The target is a NinX family phage protein from Ralstonia solanacearum.

Target sequence: RLPDHYWERRVKVAELQGALLDYWVVRAQGDEPAYIWQNGARCASRNGIPVRYSSDWAQGGPLIESGLITLLYLPIDERGKLGTWEASFSDETGFEATNPLVAAMRAYVASAFGPEVPDETPAFSASAKRGIGKR

Starting nanobody (VHH), numbered sequentially along the chain: EVQLVESGGGLVQAGGSLRLSCAASGSLSSKPSTRWYRQAPGKQRELVASILADGVALYVDSVKGRFTISRDNAENTLYLQMNSLKPEDTAVYYCWDYPGLLSGIEYWGQGTQVTVSS

This is the structural model for those sequences.
Amino acid sequence: RLPDHYWERRVKVAELQGALLDYWVVRAQGDEPAYIWQNGARCASRNGIPVRYSSDWAQGGPLIESGLITLLYLPIDERGKLGTWEASFSDETGFEATNPLVAAMRAYVASAFGPEVPDETPAFSASAKRGIGKR
Amino acid sequence: EVQLVESGGGLVQAGGSLRLSCAASGSLSSKPSTRWYRQAPGKQRELVASILADGVALYVDSVKGRFTISRDNAENTLYLQMNSLKPEDTAVYYCWDYPGLLSGIEYWGQGTQVTVSS
């Protein structure tokens, strides 16, 4: 009865960033993530240990290899000093970001779950969403 | 199938403003980024601005602070607000759609002329 009144909101993987992106990277590895506070900011954790897959090459780099993620630099200006990175898995549509780890981790999450994932907050809880999105 | 139609170009005095629109006939929801390019007479087509799926906007140095790219996903429309226009901004402006590595197919609009008189 009550489940019929609750809706799972979904978010686009292309928009995931920061702790929320790292949260879903933990899930894509088959583990249960949680959020913790570190230095006044929300951080994803894996088995109680803070993780920063999308901002730390030592953490995210191995997942590029194991996830078979294709990564391509897309220069914007003729000199190639300004550009973006596109990441993809298999021959699926890619994920573009200014940071290559962010692009790659979005592709990694999408390889496990497709282009959208559940919002980790209940569908009727806007304050939980705002708390997750803070830096 | 995606068709892109630019509009909003015209003749304007230096220092003036124009707002370009690019209406897309197909869905923009799967696209990693959309962009504005321009081509002045005798020059190669150059990027002006890009907006990524997450809303991040990028600009070439020559237009930073003067141009603003935006996207309305509900209207399936890309915009370029151009302020403080200069004669060197005179060009045909194109919107461009990059569907990602897999398709290899990019879509271009027909272009809209912007002419800035001194």

All structures and effects on binding here are computed rather than measured, with each outcome reflecting how a predicted interface was judged.

Step 1 is L to T at position 52, in the binder's CDR2. The starting design has no reliable placement on the target, so L52 has no contacts to assign. The predicted verdict on this variant is an impaired binder. Its placement is also uncertain, leaving no structural explanation for why the smaller, more polar residue does worse. The starting design stays as the parent, the best design so far.

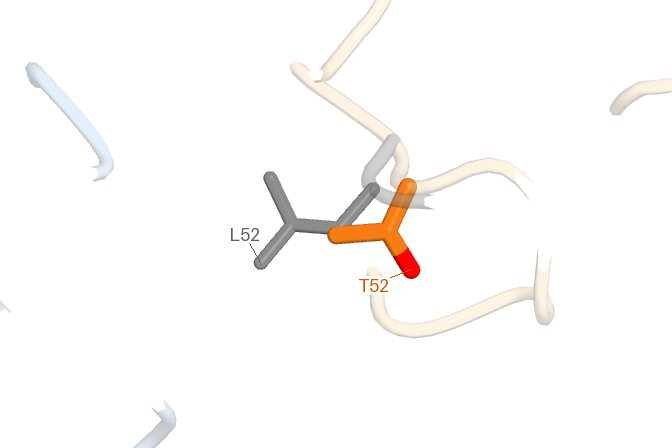
L to T at position 52, with the old binder laid onto the new pose, the old side chain gray and the new one orange; target residues, blue in close-ups, are too distant to draw here. Only one of the repeated predictions is pictured each time, with dashes for its possible hydrogen bonds; some don't hold up in repeat predictions, and the text doesn't count them.

Step 2 is D to V at position 54, replacing a CDR2 carboxylate, whose partners are undefined, with a small hydrophobic group. For this binder, the mutation is predicted to hinder binding. V54 has no dependable contacts, so losing the charge is only a possible cause.

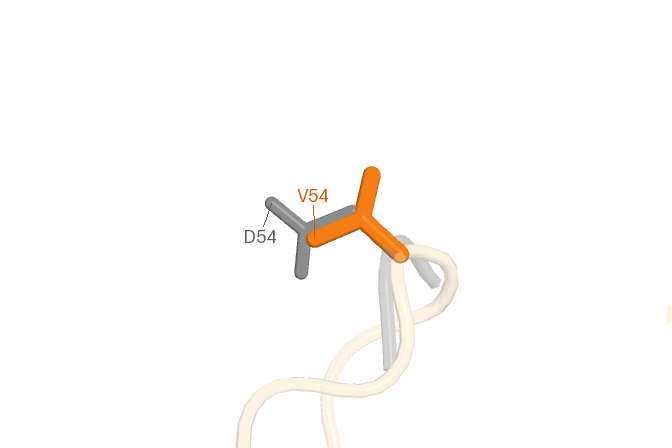
D to V at position 54, with the old binder laid onto the new pose and no target residue near enough to draw.

Step 3 is L to S at position 102, in CDR3, where the leucine's contacts are likewise unknown. When it is introduced into the parent, modelled binding declines. No clear pose emerges, though serine may simply offer too little surface for packing.

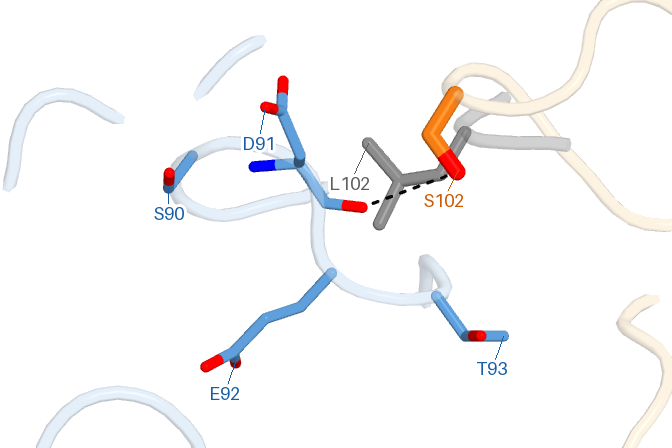
L to S at position 102, with target S90, D91, E92 and T93.

Step 4 is Y to R at position 59, exchanging a CDR2 ring with no assignable partner for a flexible positive side chain. The computed verdict is a weaker binder. The complex remains too uncertain to say why.

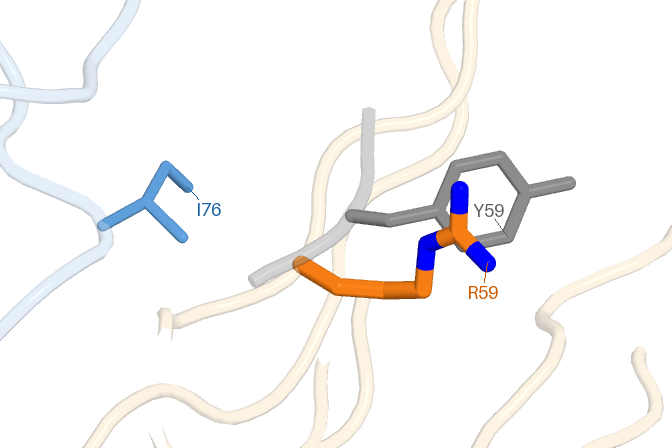
Y to R at position 59, with target I76.

Step 5 is L to V at position 58, shortening a CDR2 side chain whose contacts are unresolved. This mutation is expected to hinder binding. Valine keeps the hydrophobic character, so reach or shape may matter, but there is no trustworthy pose to check that against.

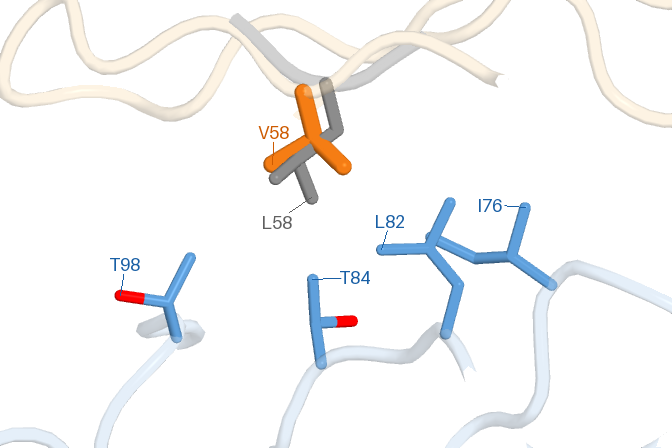
L to V at position 58, with target I76, L82, T84 and T98.

Step 6 is S to T at position 30, adding a methyl group to a CDR1 residue with no established partner. With this mutation in the parent, predicted binding declines. The variant is not reliably placed either, and the result goes unexplained.

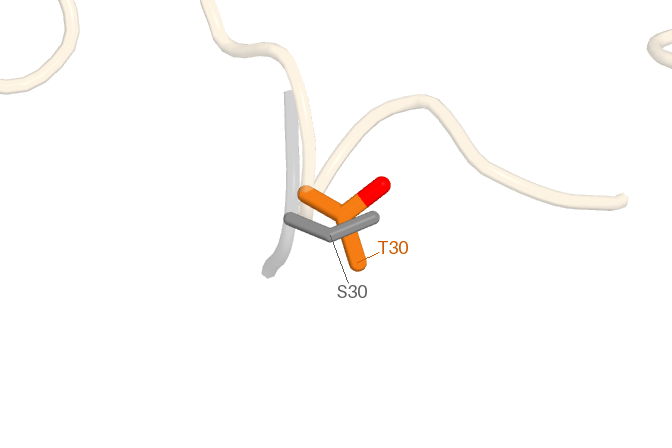
S to T at position 30, with no target residue close enough to show.

Step 7 is L to Y at position 102, still on the starting design, where L102 cannot be located against the target. The predicted verdict is an improved binder, and it becomes the parent. The nanobody now takes a defined pose, with Y102 resting against target S88, S90 and D91. Tyrosine plausibly suits this polar patch by offering a broad packing surface with a polar tip. Serine did worse here, so a hydroxyl alone seems insufficient.

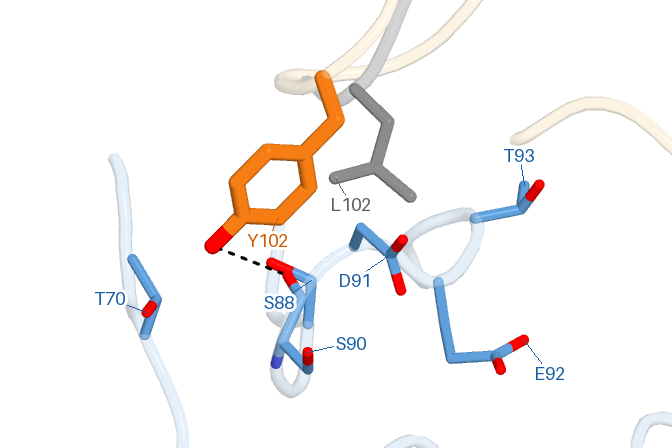
L to Y at position 102, with target T70, S88, S90, D91, E92 and T93.

Step 8 is K to N at position 31, a CDR1 residue that makes no consistent contact with the target. For this binder, the mutation is predicted to hinder binding severely, and it is not kept. The defined pose disappears, which the lysine's contacts cannot explain.

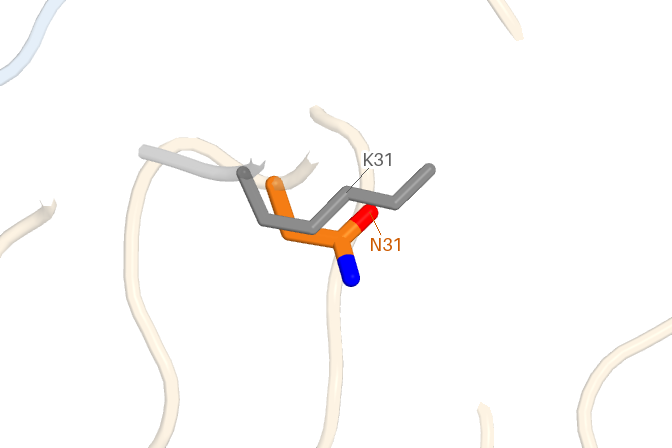
K to N at position 31, with no target residue within drawing distance.

Step 9 pairs Y to P at position 98 with Y to F at position 102. In the parent's CDR3, Y98 lies against target L74 and E86 and hydrogen bonds to E86, while Y102 meets target S88, S90 and D91. When both mutations are introduced, computed binding falls sharply, and the placement becomes unreliable. Proline could reshape the loop, and phenylalanine lacks the hydroxyl, but neither can be blamed individually.

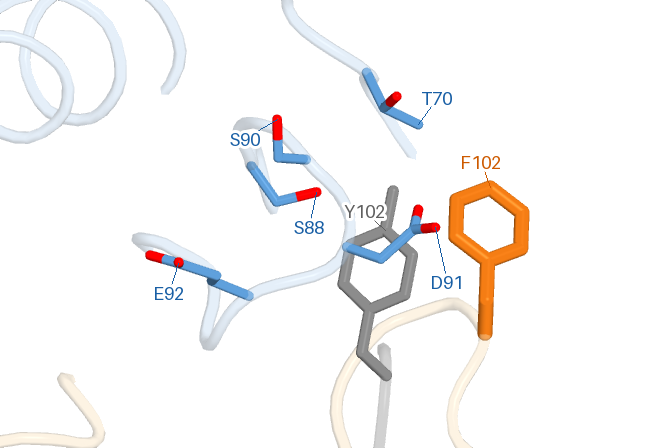
Y to F at position 102, with target T70, S88, S90, D91 and E92.

Step 10 combines S to Y at position 33 with L to Y at position 52. Binder S33, in CDR1, hydrogen bonds to target E96, and binder L52 sits against target T84, E96 and A97. The modelled verdict is a greatly impaired binder, with no settled pose. Both old residues meet the same glutamate, so two bulky rings may overcrowd that spot.

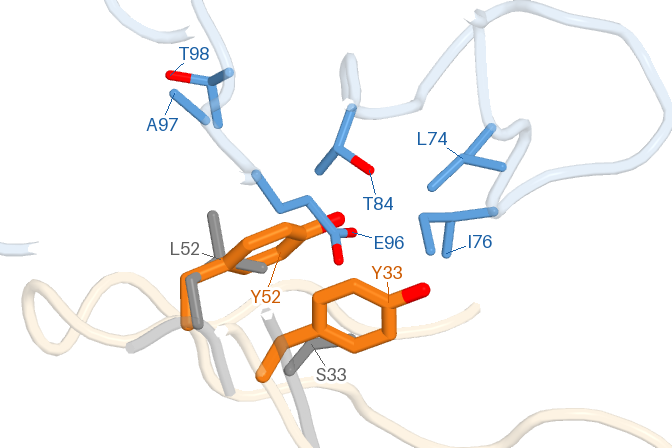
S to Y at position 33 and L to Y at position 52, laid onto the parent's pose, with target L74, I76, T84, E96, A97 and T98.

Step 11 makes two CDR1 mutations, S to V at position 27 and S to G at position 30. Binder S27 has no persistent partner, and S30 only grazes target T93. Together they are predicted to hinder binding badly. The pose is lost, and such light contact hardly accounts for that. A change in loop shape or flexibility is one possibility.

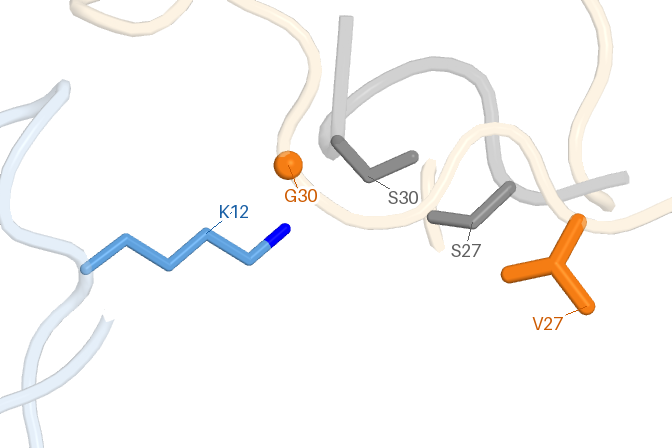
S to V at position 27 and S to G at position 30, with target K12.

Step 12 is P to F at position 32 plus Y to W at position 102. Binder P32, in CDR1, touches target T93 and E96, and Y102 still lies on target S88, S90 and D91. When the pair enters the parent, predicted binding declines, although a pose survives. F32 contacts target E86, G94 and E96, while W102 trades the earlier packing for a hydrogen bond to target S88. The backbone of binder S33 gains a hydrogen bond to target E96, but binder Y98 loses target L74. The larger rings may shift the fit at a cost the new bonds do not repay.

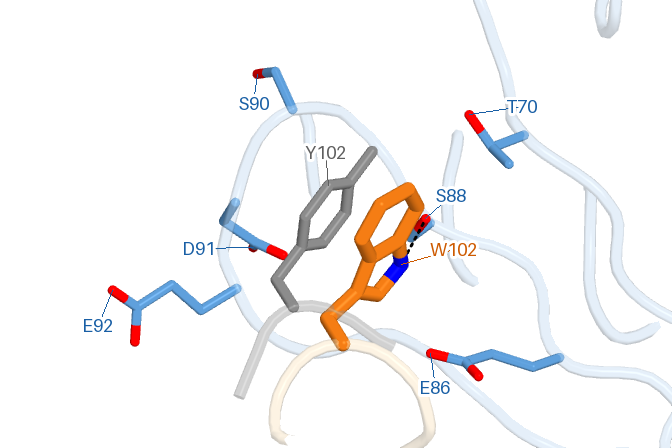
Y to W at position 102, with target T70, E86, S88, S90, D91 and E92.

Step 13 joins R to N at position 35 with Y to F at position 102. Binder R35 forms a salt bridge with target E96, and Y102 has its same polar patch. The computed verdict is a much weaker binder that cannot be placed with confidence. Neutral, shorter asparagine cannot keep the salt bridge, which is a plausible cause. However, F102 was also present in step 9 and could contribute to both declines.

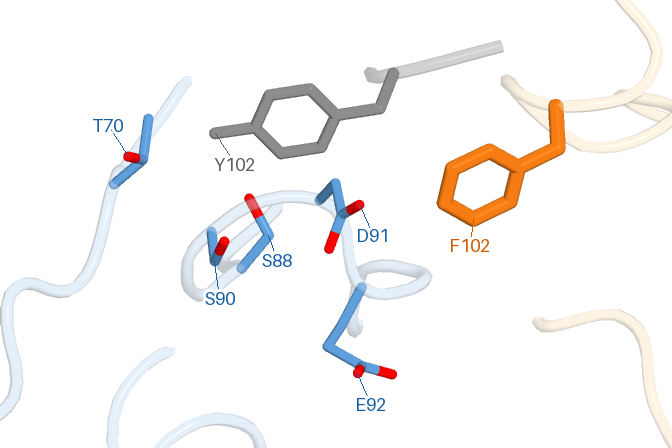
Y to F at position 102, laid onto the parent's pose, with target T70, S88, S90, D91 and E92.

Step 14 is Y to R at position 98 with I to P at position 105, both in CDR3. Y98 contacts target L74 and E86, hydrogen bonding to the latter, while I105 has no lasting contact. For this binder, the pair is predicted to help binding, and both are carried forward. Neither new residue steadily engages the target. Instead, binder L101 gains packing against target E92 and T93 and loses its backbone hydrogen bond to target E86. Binder Y102 leaves target S88 and reaches target L72, and binder P32 loses target T93. The benefit probably comes from reseating CDR3, though either mutation could be responsible.

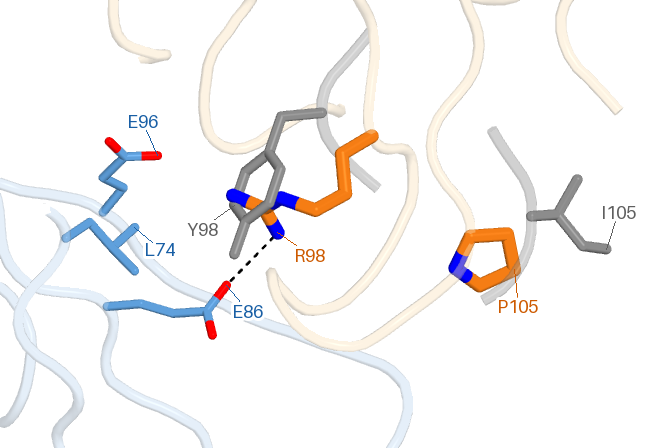
Y to R at position 98 and I to P at position 105, with target L74, E86 and E96.

Step 15 is K to N at position 31, now on the parent carrying R98, Y102 and P105, where K31 again has no stable target contact. When it is introduced, predicted binding improves, and the mutation is kept. N31 has no stable partner either, so direct contacts do not explain the gain. The same mutation was strongly unfavorable in step 8, showing that its computed effect depends on the rest of the binder.

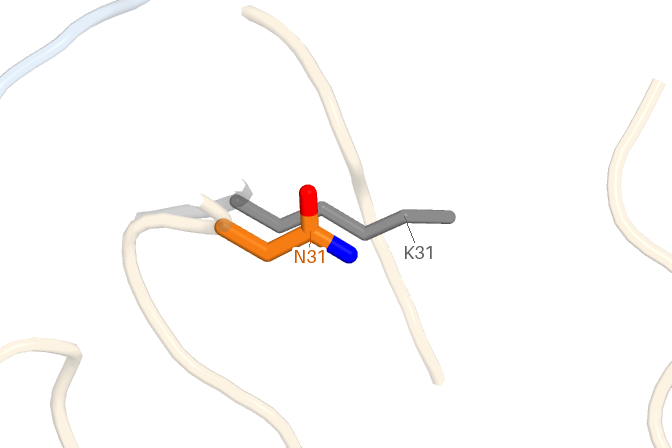
K to N at position 31, with no target residue near enough to appear.

The best design overall carries N31, R98, Y102 and P105. It has a confidently modelled interface and is predicted to bind far better than the start.

Final sequence: EVQLVESGGGLVQAGGSLRLSCAASGSLSSNPSTRWYRQAPGKQRELVASILADGVALYVDSVKGRFTISRDNAENTLYLQMNSLKPEDTAVYYCWDRPGLYSGPEYWGQGTQVTVSS

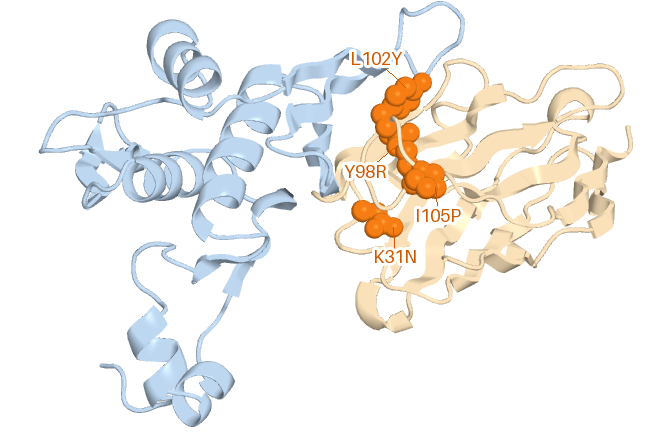
The whole final complex, with the target pale blue, the binder pale orange and side chains that differ from the start as orange spheres.

Against this target, the predictions favor substantial packing side chains in CDR3. Binder L101 lies across target E86, D91, E92 and T93. Binder Y102 rests on hydrophobic target L72 and L74, with a backbone hydrogen bond to target E86. Tyrosine is the best supported choice at 102, beating leucine and serine, while phenylalanine and tryptophan appeared only in unfavorable pairs. R98 and P105 are favored together, apparently indirectly, and N31 helped only once they were present.

In CDR1, the modelled interface uses a small hydrogen bonding residue, S33, and a positive one, R35, to engage target E96. Binder S29 hydrogen bonds to target K12, and binder P32 again touches target T93. Binder R35 and framework L47 both lean on target I76. In CDR2, the predictions favor leucine at 52, against target T84, E96 and A97, and at 58, against target L82 and T98. They also favor acidic D54, which forms a salt bridge with target R106.

The predictions argue against shortening those leucines, removing the charge at 54, or introducing R59 or T30, although these were tested only on the starting design. On the less specific evidence of paired mutations, they also discourage bulky rings at 32, 33 and 52, losing R35, proline at 98, and V27 with G30.